# Tuning a minibinder for a Roadblock/LC7 domain

The starting design is a 66-residue minibinder that lays its third strand alongside a strand of its target, a Roadblock/LC7 domain-containing protein from an unclassified Okeania. Every structure and binding outcome here comes from computer prediction, with nothing measured.

Target: MSPDTPTVLHDLTFDIQSILGAAVFDCNGLPKDYFTSAAYQDINWVQTAFQALGLRSLLISSLQLDTFQYAIVHGNEYCSIVTKQHHGYVAVIVTQRMFQLQAQPIIDWLKTIHPCLFAETSHLVKA

Starting binder: MSRKELIEKVFEKIKVVSDEDGVLEFFEDKGKFNGGNELRIIVVFEVDNEEETIERLEKEIEKAKQ

This is the structural model for those sequences.
């Protein structure tokens, strides 16, 4: 763990406030940790992210696909993004508007962020 | 679930899109019983050759129907 990581998320190419919630999953795709914001305190979206991981597993096992990149769950007002990391998965939820404006930067960041940084992001609170 | 049942389930409810070089998108729409979608789940894979992969998937669908 780097001593410079806990307080600063510098060089972001998107507005970190656009992240309304986050979740961490183990390597089996089971949710471990949940993070909410004042703007979005609901954690029910994590169940739909879990369903996306289920679809990923079905496709890999049935179709021998090569490399999973990410999953997106689109709802009416919100969109969640799920990526794989070395030891599990991470997911965030944003508005559809922010997804349309900033999807690729958020996906890229989510692929590399250490999950402990969610707890150190000032507008997110561990649930 | 048998291999045949697994393939039929995947291909009956899941659509595939191949508009990007080396990328396949699989999507499933989930909706209300009155026909409206509430969610769309998209799972994205990188593949070495999308045309060969799609052809392989089509053959698996044909096998599953026999």

Binder residues R40, I42, V44 and E46 make backbone hydrogen bonds along the target's T67 to H74. Between them, I41, V43 and F45 reach toward a leucine-rich target helix, which the binder's first helix and F26 also touch. Each mutant is compared with the incumbent, the best design so far.

1. Is it true that D to P at position 29, F to E at 33, V to L at 43 and E to K at 46 would impair recognition? Yes, predicted recognition is impaired. L43 keeps valine's contacts and adds the target's A71, but K46 loses the hydrogen bond to the target's Q69. Positions 29 and 33 make no lasting contact, though proline could strain the binder's second strand. No one change can be blamed.

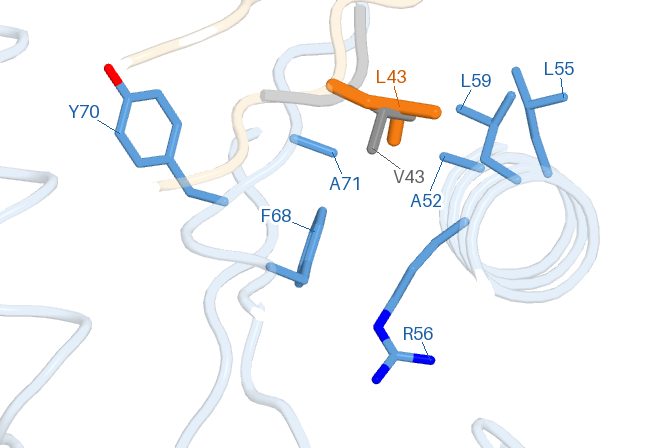
V to L at position 43 near L55, R56, L59 and A71, with the old side chain gray, the new one orange and target residues blue. In every panel, a dashed line is a polar contact in that particular model; only those that persist from model to model count as bonds in the text.

2. Does V to H at position 47 help, hurt or do neither? It hurts predicted binding badly. V47, in a loop just past the pairing strand, only grazes the target's L65, and the mutant cannot be placed reliably on the target. So faint a contact does not explain the loss; perhaps histidine disturbs the binder's own packing.

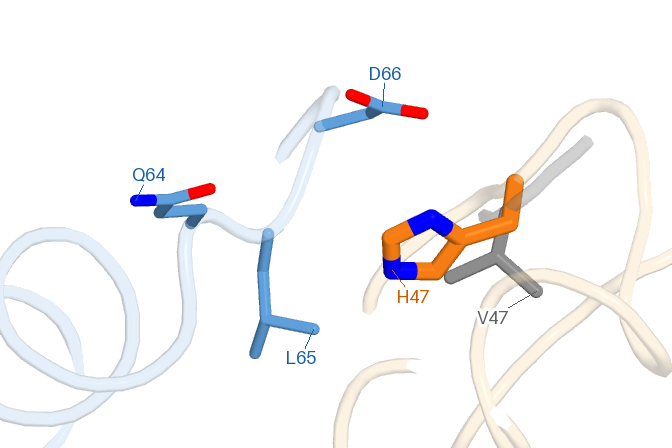
V to H at position 47, with the target's Q64, L65 and D66.

3. Would F to L at position 26 make a better or a worse binder? A much worse one, by prediction. From the second strand, F26 spans the target's L59, L63 and L65, while leucine reaches only L59. New contacts from the first helix do not compensate. The broad ring seems necessary to cover this hydrophobic patch.

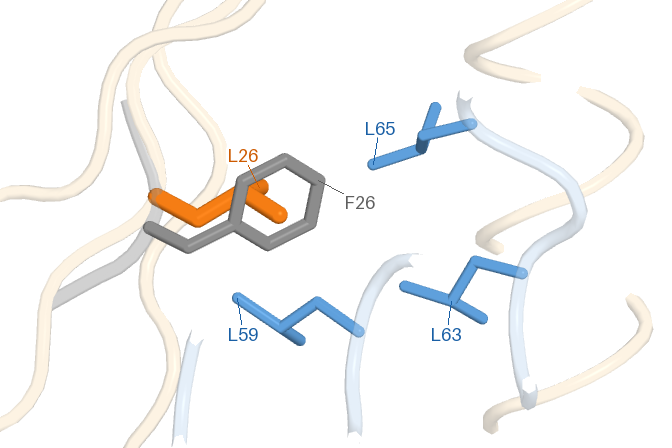
F to L at position 26, with the target's L59, L63 and L65.

4. With L to F at position 6, E to R at 28, L to S at 39 and D to Q at 48, would binding suffer? No, it is predicted to hold about steady. R28 settles against the target's L55, while S39 gives up the target's T48. Positions 6 and 48 contribute little contact either way. Gains and losses may cancel, and the incumbent stays.

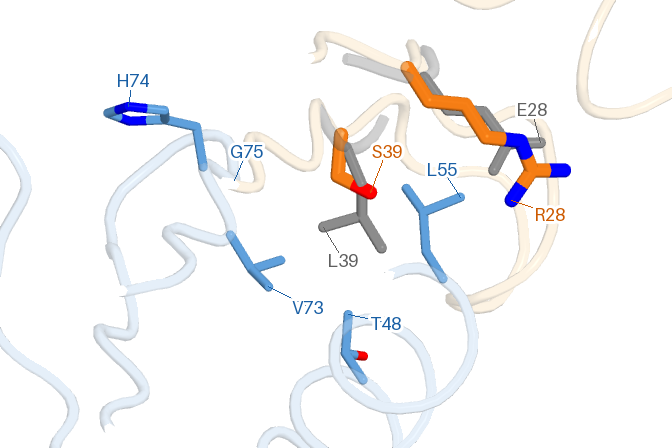
L to S at position 39 and E to R at 28, with the target's T48, L55 and H74.

5. Is recognition impaired by R to N at position 40, F to Y at 45, D to Y at 48 and R to N at 56? Yes, severely in the prediction, which finds no dependable arrangement. F45 normally nestles among the target's L59, I60, L65, T67 and F68, where a hydroxyl could be hard to bury. But the changes also remove a strand-pairing arginine and the binder's R56, which hydrogen-bonds to the backbone of the target's L63, so the cause is uncertain.

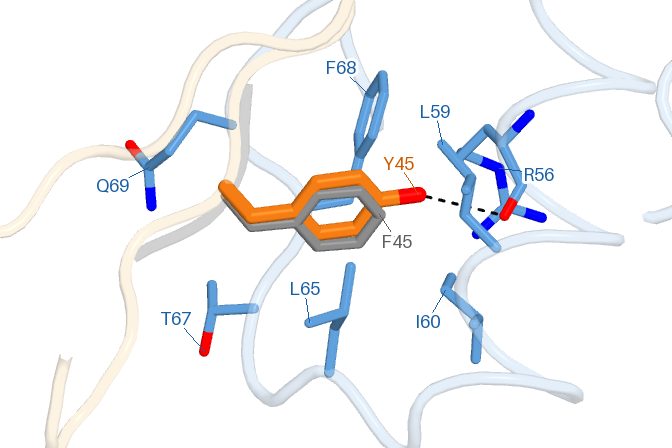
F to Y at position 45, with the target's L59, I60, L65 and F68.

6. How should we rate F to R at position 26, I to M at 42, V to A at 47 and D to E at 48? As very harmful to predicted binding, with no trustworthy complex to inspect. Arginine brings a charge where F26 covered three target leucines, making it a natural suspect. Replacing I42, which rests on the target's H74, or either loop residue could also matter.

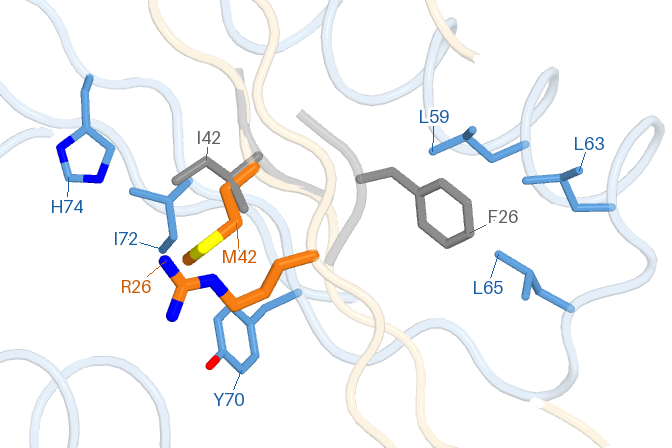
I to M at position 42 and F to R at 26, with the target's L59, L63, L65 and H74.

7. Is the binder better or worse with N to V at position 37? It is predicted to be better, and becomes the incumbent. Both side chains merely brush the target's N76 from a loop. Elsewhere, F11 gains the target's L58 and F45 the target's R56, but those contacts also appeared in mutant 4 without a net benefit. The contacts leave this gain largely unexplained.

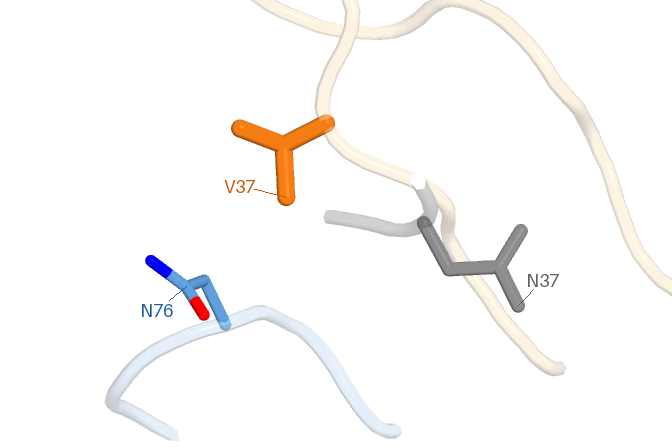
N to V at position 37 beside the target's N76, with the old binder laid onto the new pose.

8. If we change V to F at position 44 and R to A at 56, does binding suffer? Yes, predicted binding falls sharply, and the docking becomes uncertain. V44 pairs with and lies against the target's Q69 and Y70, where a ring might crowd the strands. Alanine, in the second helix, cannot make arginine's hydrogen bond to the target's L63. Either change could be responsible.

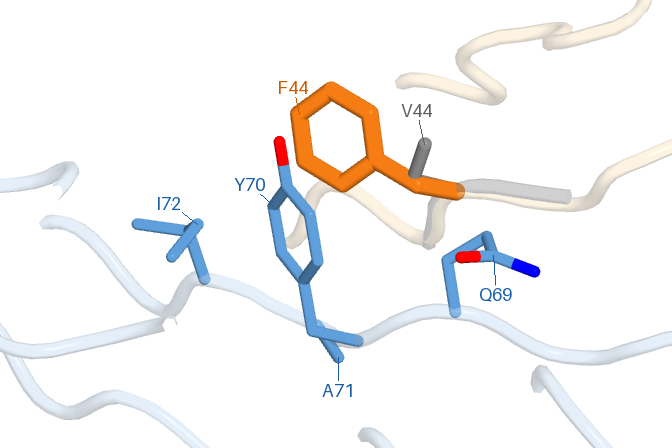
V to F at position 44, with the target's Q69, Y70 and I72.

9. Would F to L at position 11 and F to Y at 26 impair recognition? They would, according to the prediction. L11 loses phenylalanine's hold on the target's L58 and S62. Y26 touches the target's L55 and L59 but abandons L63 and L65. The changes cannot be separated, though losing those two leucines echoes mutant 3.

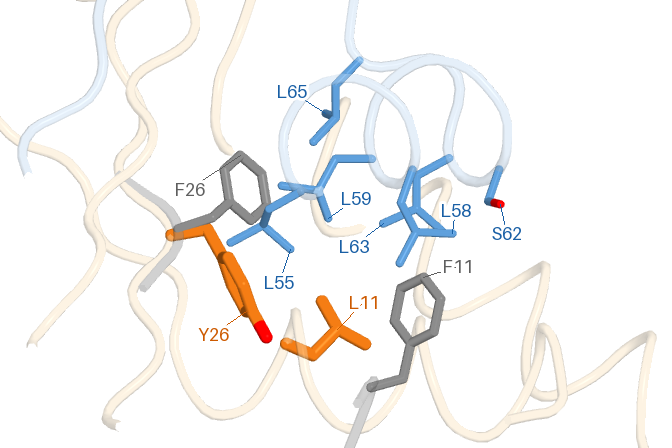
F to Y at position 26 and F to L at 11, with the target's L55, L58, L59, L63 and L65.

10. Do E to F at position 28, K to L at 30, L to I at 39 and V to L at 43 help or hurt? They help predicted binding, and all four are carried forward. F28 rests on the target's L55, which glutamate hardly reached. L43 trades the target's F68 for A71, I39 keeps the target's T48, and L30 makes no lasting contact. Better hydrophobic cover of the helix is a plausible reason, but L43 also appeared in the unsuccessful mutant 1, and no change earns individual credit.

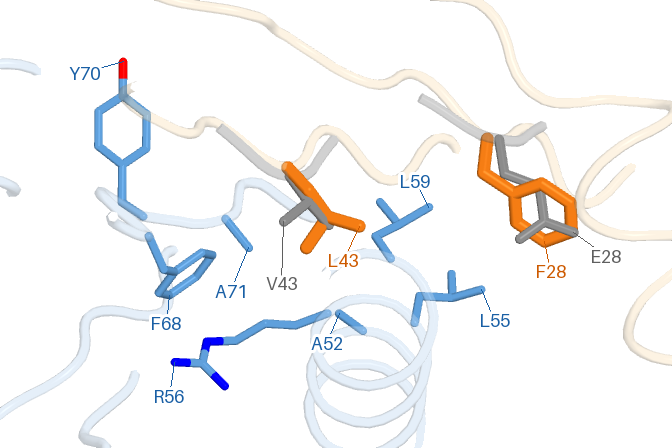
V to L at position 43 and E to F at 28, with the target's L55, R56, L59 and A71.

11. Do I to F at position 39 and R to K at 56 give a better or a worse binder? Neither; predicted binding is comparable, so the incumbent stands. F39 adds the target's V73 and G75 to T48. K56 still touches the target's L63 but loses the hydrogen bond and the contact with Q64. That bond appears dispensable, at least alongside F39.

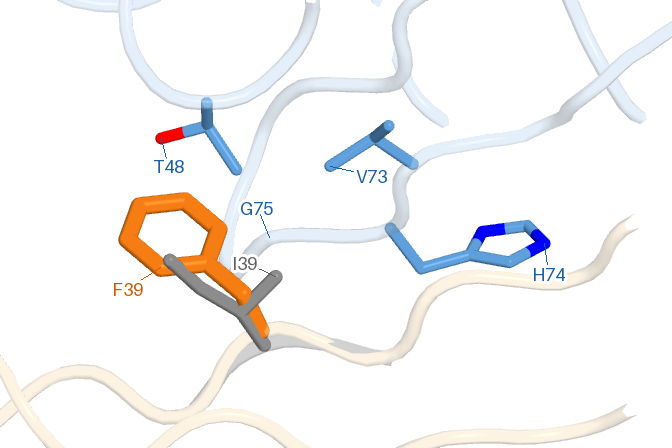
I to F at position 39, with the target's T48, V73 and G75.

12. Would binding suffer from L to N at position 30, L to A at 43, V to A at 44 and D to Y at 48? Yes, the predicted loss is large. A43 scarcely reaches the target helix that leucine pressed against. A44 keeps its backbone bonds but loses side-chain contact with the target's Q69. Y48 drops a backbone bond to the target's D66, while position 30 stays out of contact. A hollowed-out interface is the likely problem.

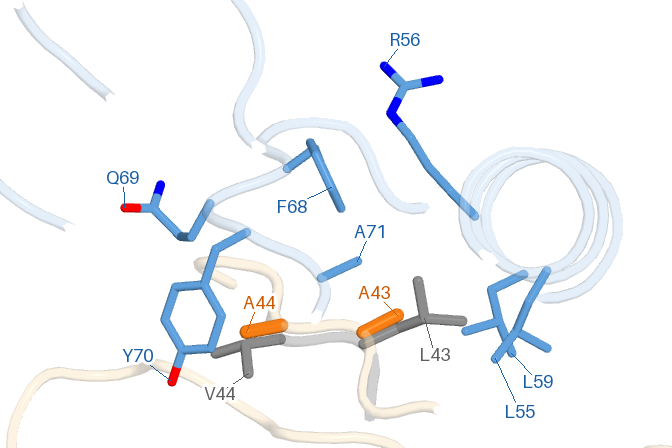
V to A at position 44 and L to A at 43, with the target's L55, L59, Q69 and Y70.

13. Is it true that F to Q at position 28 impairs recognition? It is; predicted recognition weakens. Glutamine still touches the target's L55, but V10 loses that leucine and I14 loses the target's L59. A polar amide is probably a poorer partner for this greasy surface, even though the direct contact survives.

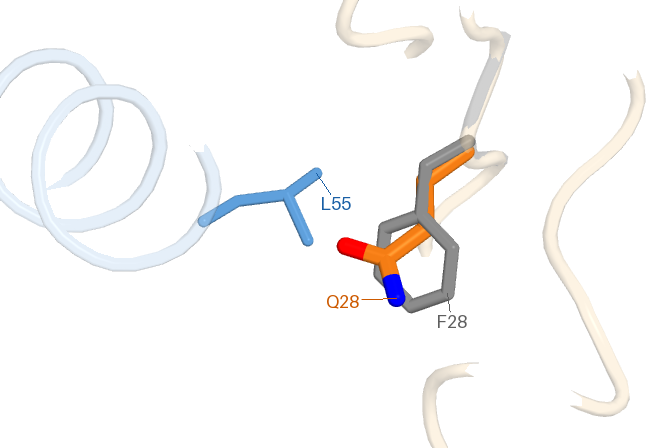
F to Q at position 28, with the target's L55.

14. Are I to E at position 7 and F to I at 28 helpful, harmful or neutral? Helpful to predicted binding, and this mutant takes over as incumbent. I28 keeps a hydrophobic contact with the target's L55, and E7 still lies against the target's L58. In the first helix, R3 and L6 now join it on L58, and R3 hydrogen-bonds to the target's S61. That helix may sit better, though which change is responsible is unknown.

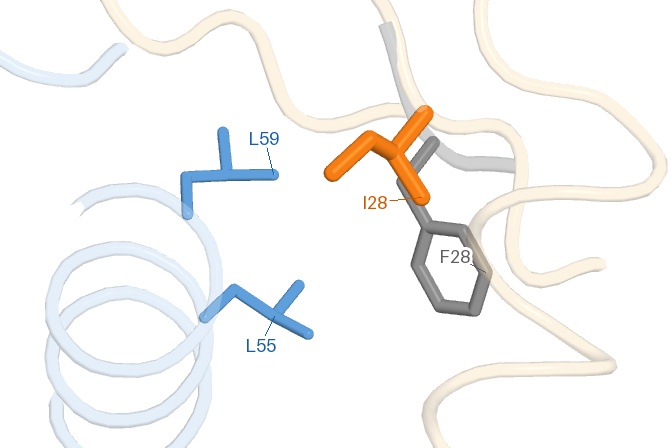
F to I at position 28, with the target's L55 and L59.

15. Does F to L at position 33 leave a better or a worse binder? Neither; it is predicted to be about the same and is not kept. Both side chains only skim the target's T48 and Q51 from a loop, so the ring seems to add little here.

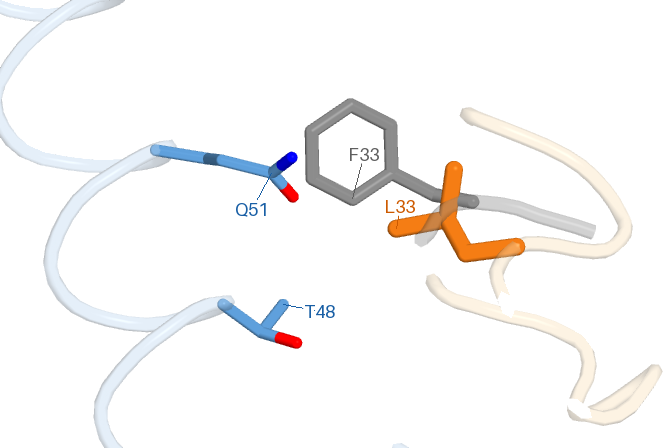
F to L at position 33, with the target's T48 and Q51.

16. With F to H at position 26, I to F at 41, F to L at 45 and E to R at 60, would binding suffer? Yes, drastically in the prediction, which yields no credible placement. Both phenylalanines covering the target's L59 and L65 are gone. A bulky ring also replaces I41 against the target's A52 and V73, and the charge flips beside the target's S62 and L63. Any of these could contribute.

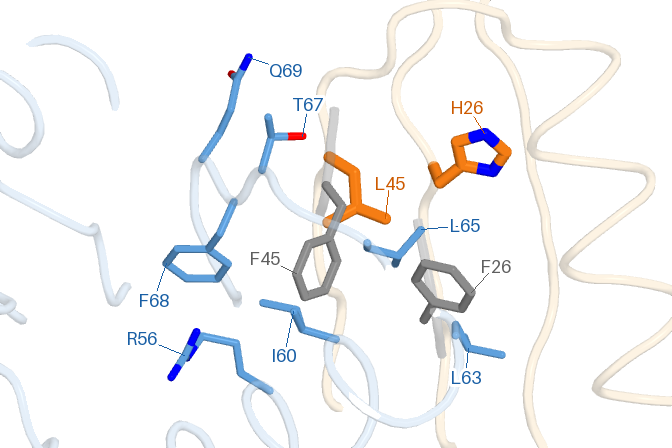
F to L at position 45 and F to H at 26, with the target's I60, L63, L65 and F68.

17. Would V to N at position 37, E to P at 38, I to L at 39 and L to F at 57 impair recognition? Yes, predicted recognition declines. P38 and L39 gain firmer contact with the target's N76 and T48, and F57 stays on the target's L63. However, R3 and L6 leave the target's L58, and R3 loses its hydrogen bond. Undoing the earlier gain at position 37 may matter too.

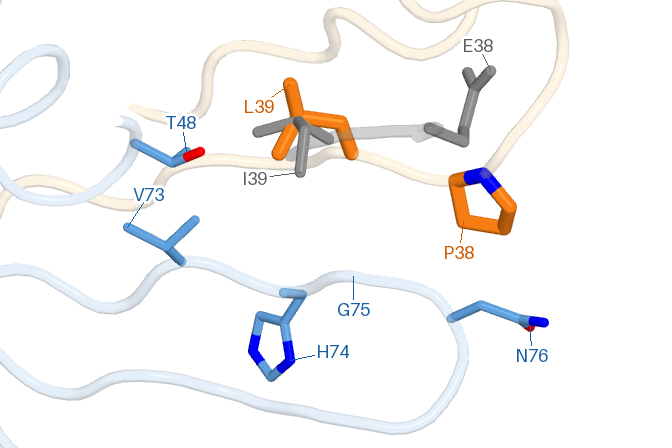
I to L at position 39 and E to P at 38, with the target's T48, G75 and N76.

The best design is mutant 14, predicted to bind far better than the start, with a confidently modelled interface. It carries E7, I28, L30, V37, I39 and L43.

Final binder: MSRKELEEKVFEKIKVVSDEDGVLEFFIDLGKFNGGVEIRIILVFEVDNEEETIERLEKEIEKAKQ

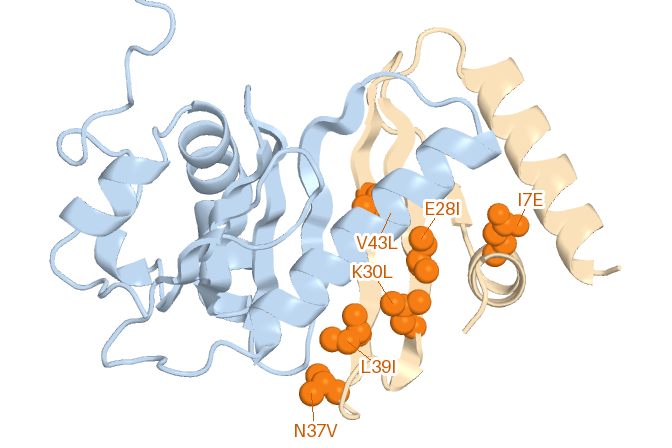
The final complex, with the target pale blue, the binder pale orange and side chains that differ from the start as orange spheres.

For this target, the predictions favor a binder that pairs positions 40, 42, 44 and 46 with the target's exposed strand and covers its leucine-rich helix. The clearest side-chain preference is phenylalanine at binder position 26, spanning the target's L59, L63 and L65. Position 28 favors a hydrophobic residue against the target's L55, and position 37 favors valine over asparagine. Evidence from combined changes supports keeping F11, F45 and medium-sized hydrophobic residues at 41, 43 and 44. Positions 33 and 39 look more forgiving. The predictions argue against shrinking or adding polarity to the hydrophobic center, putting histidine at 47, or adding bulk at 41 and 44, although that last warning rests only on combined changes.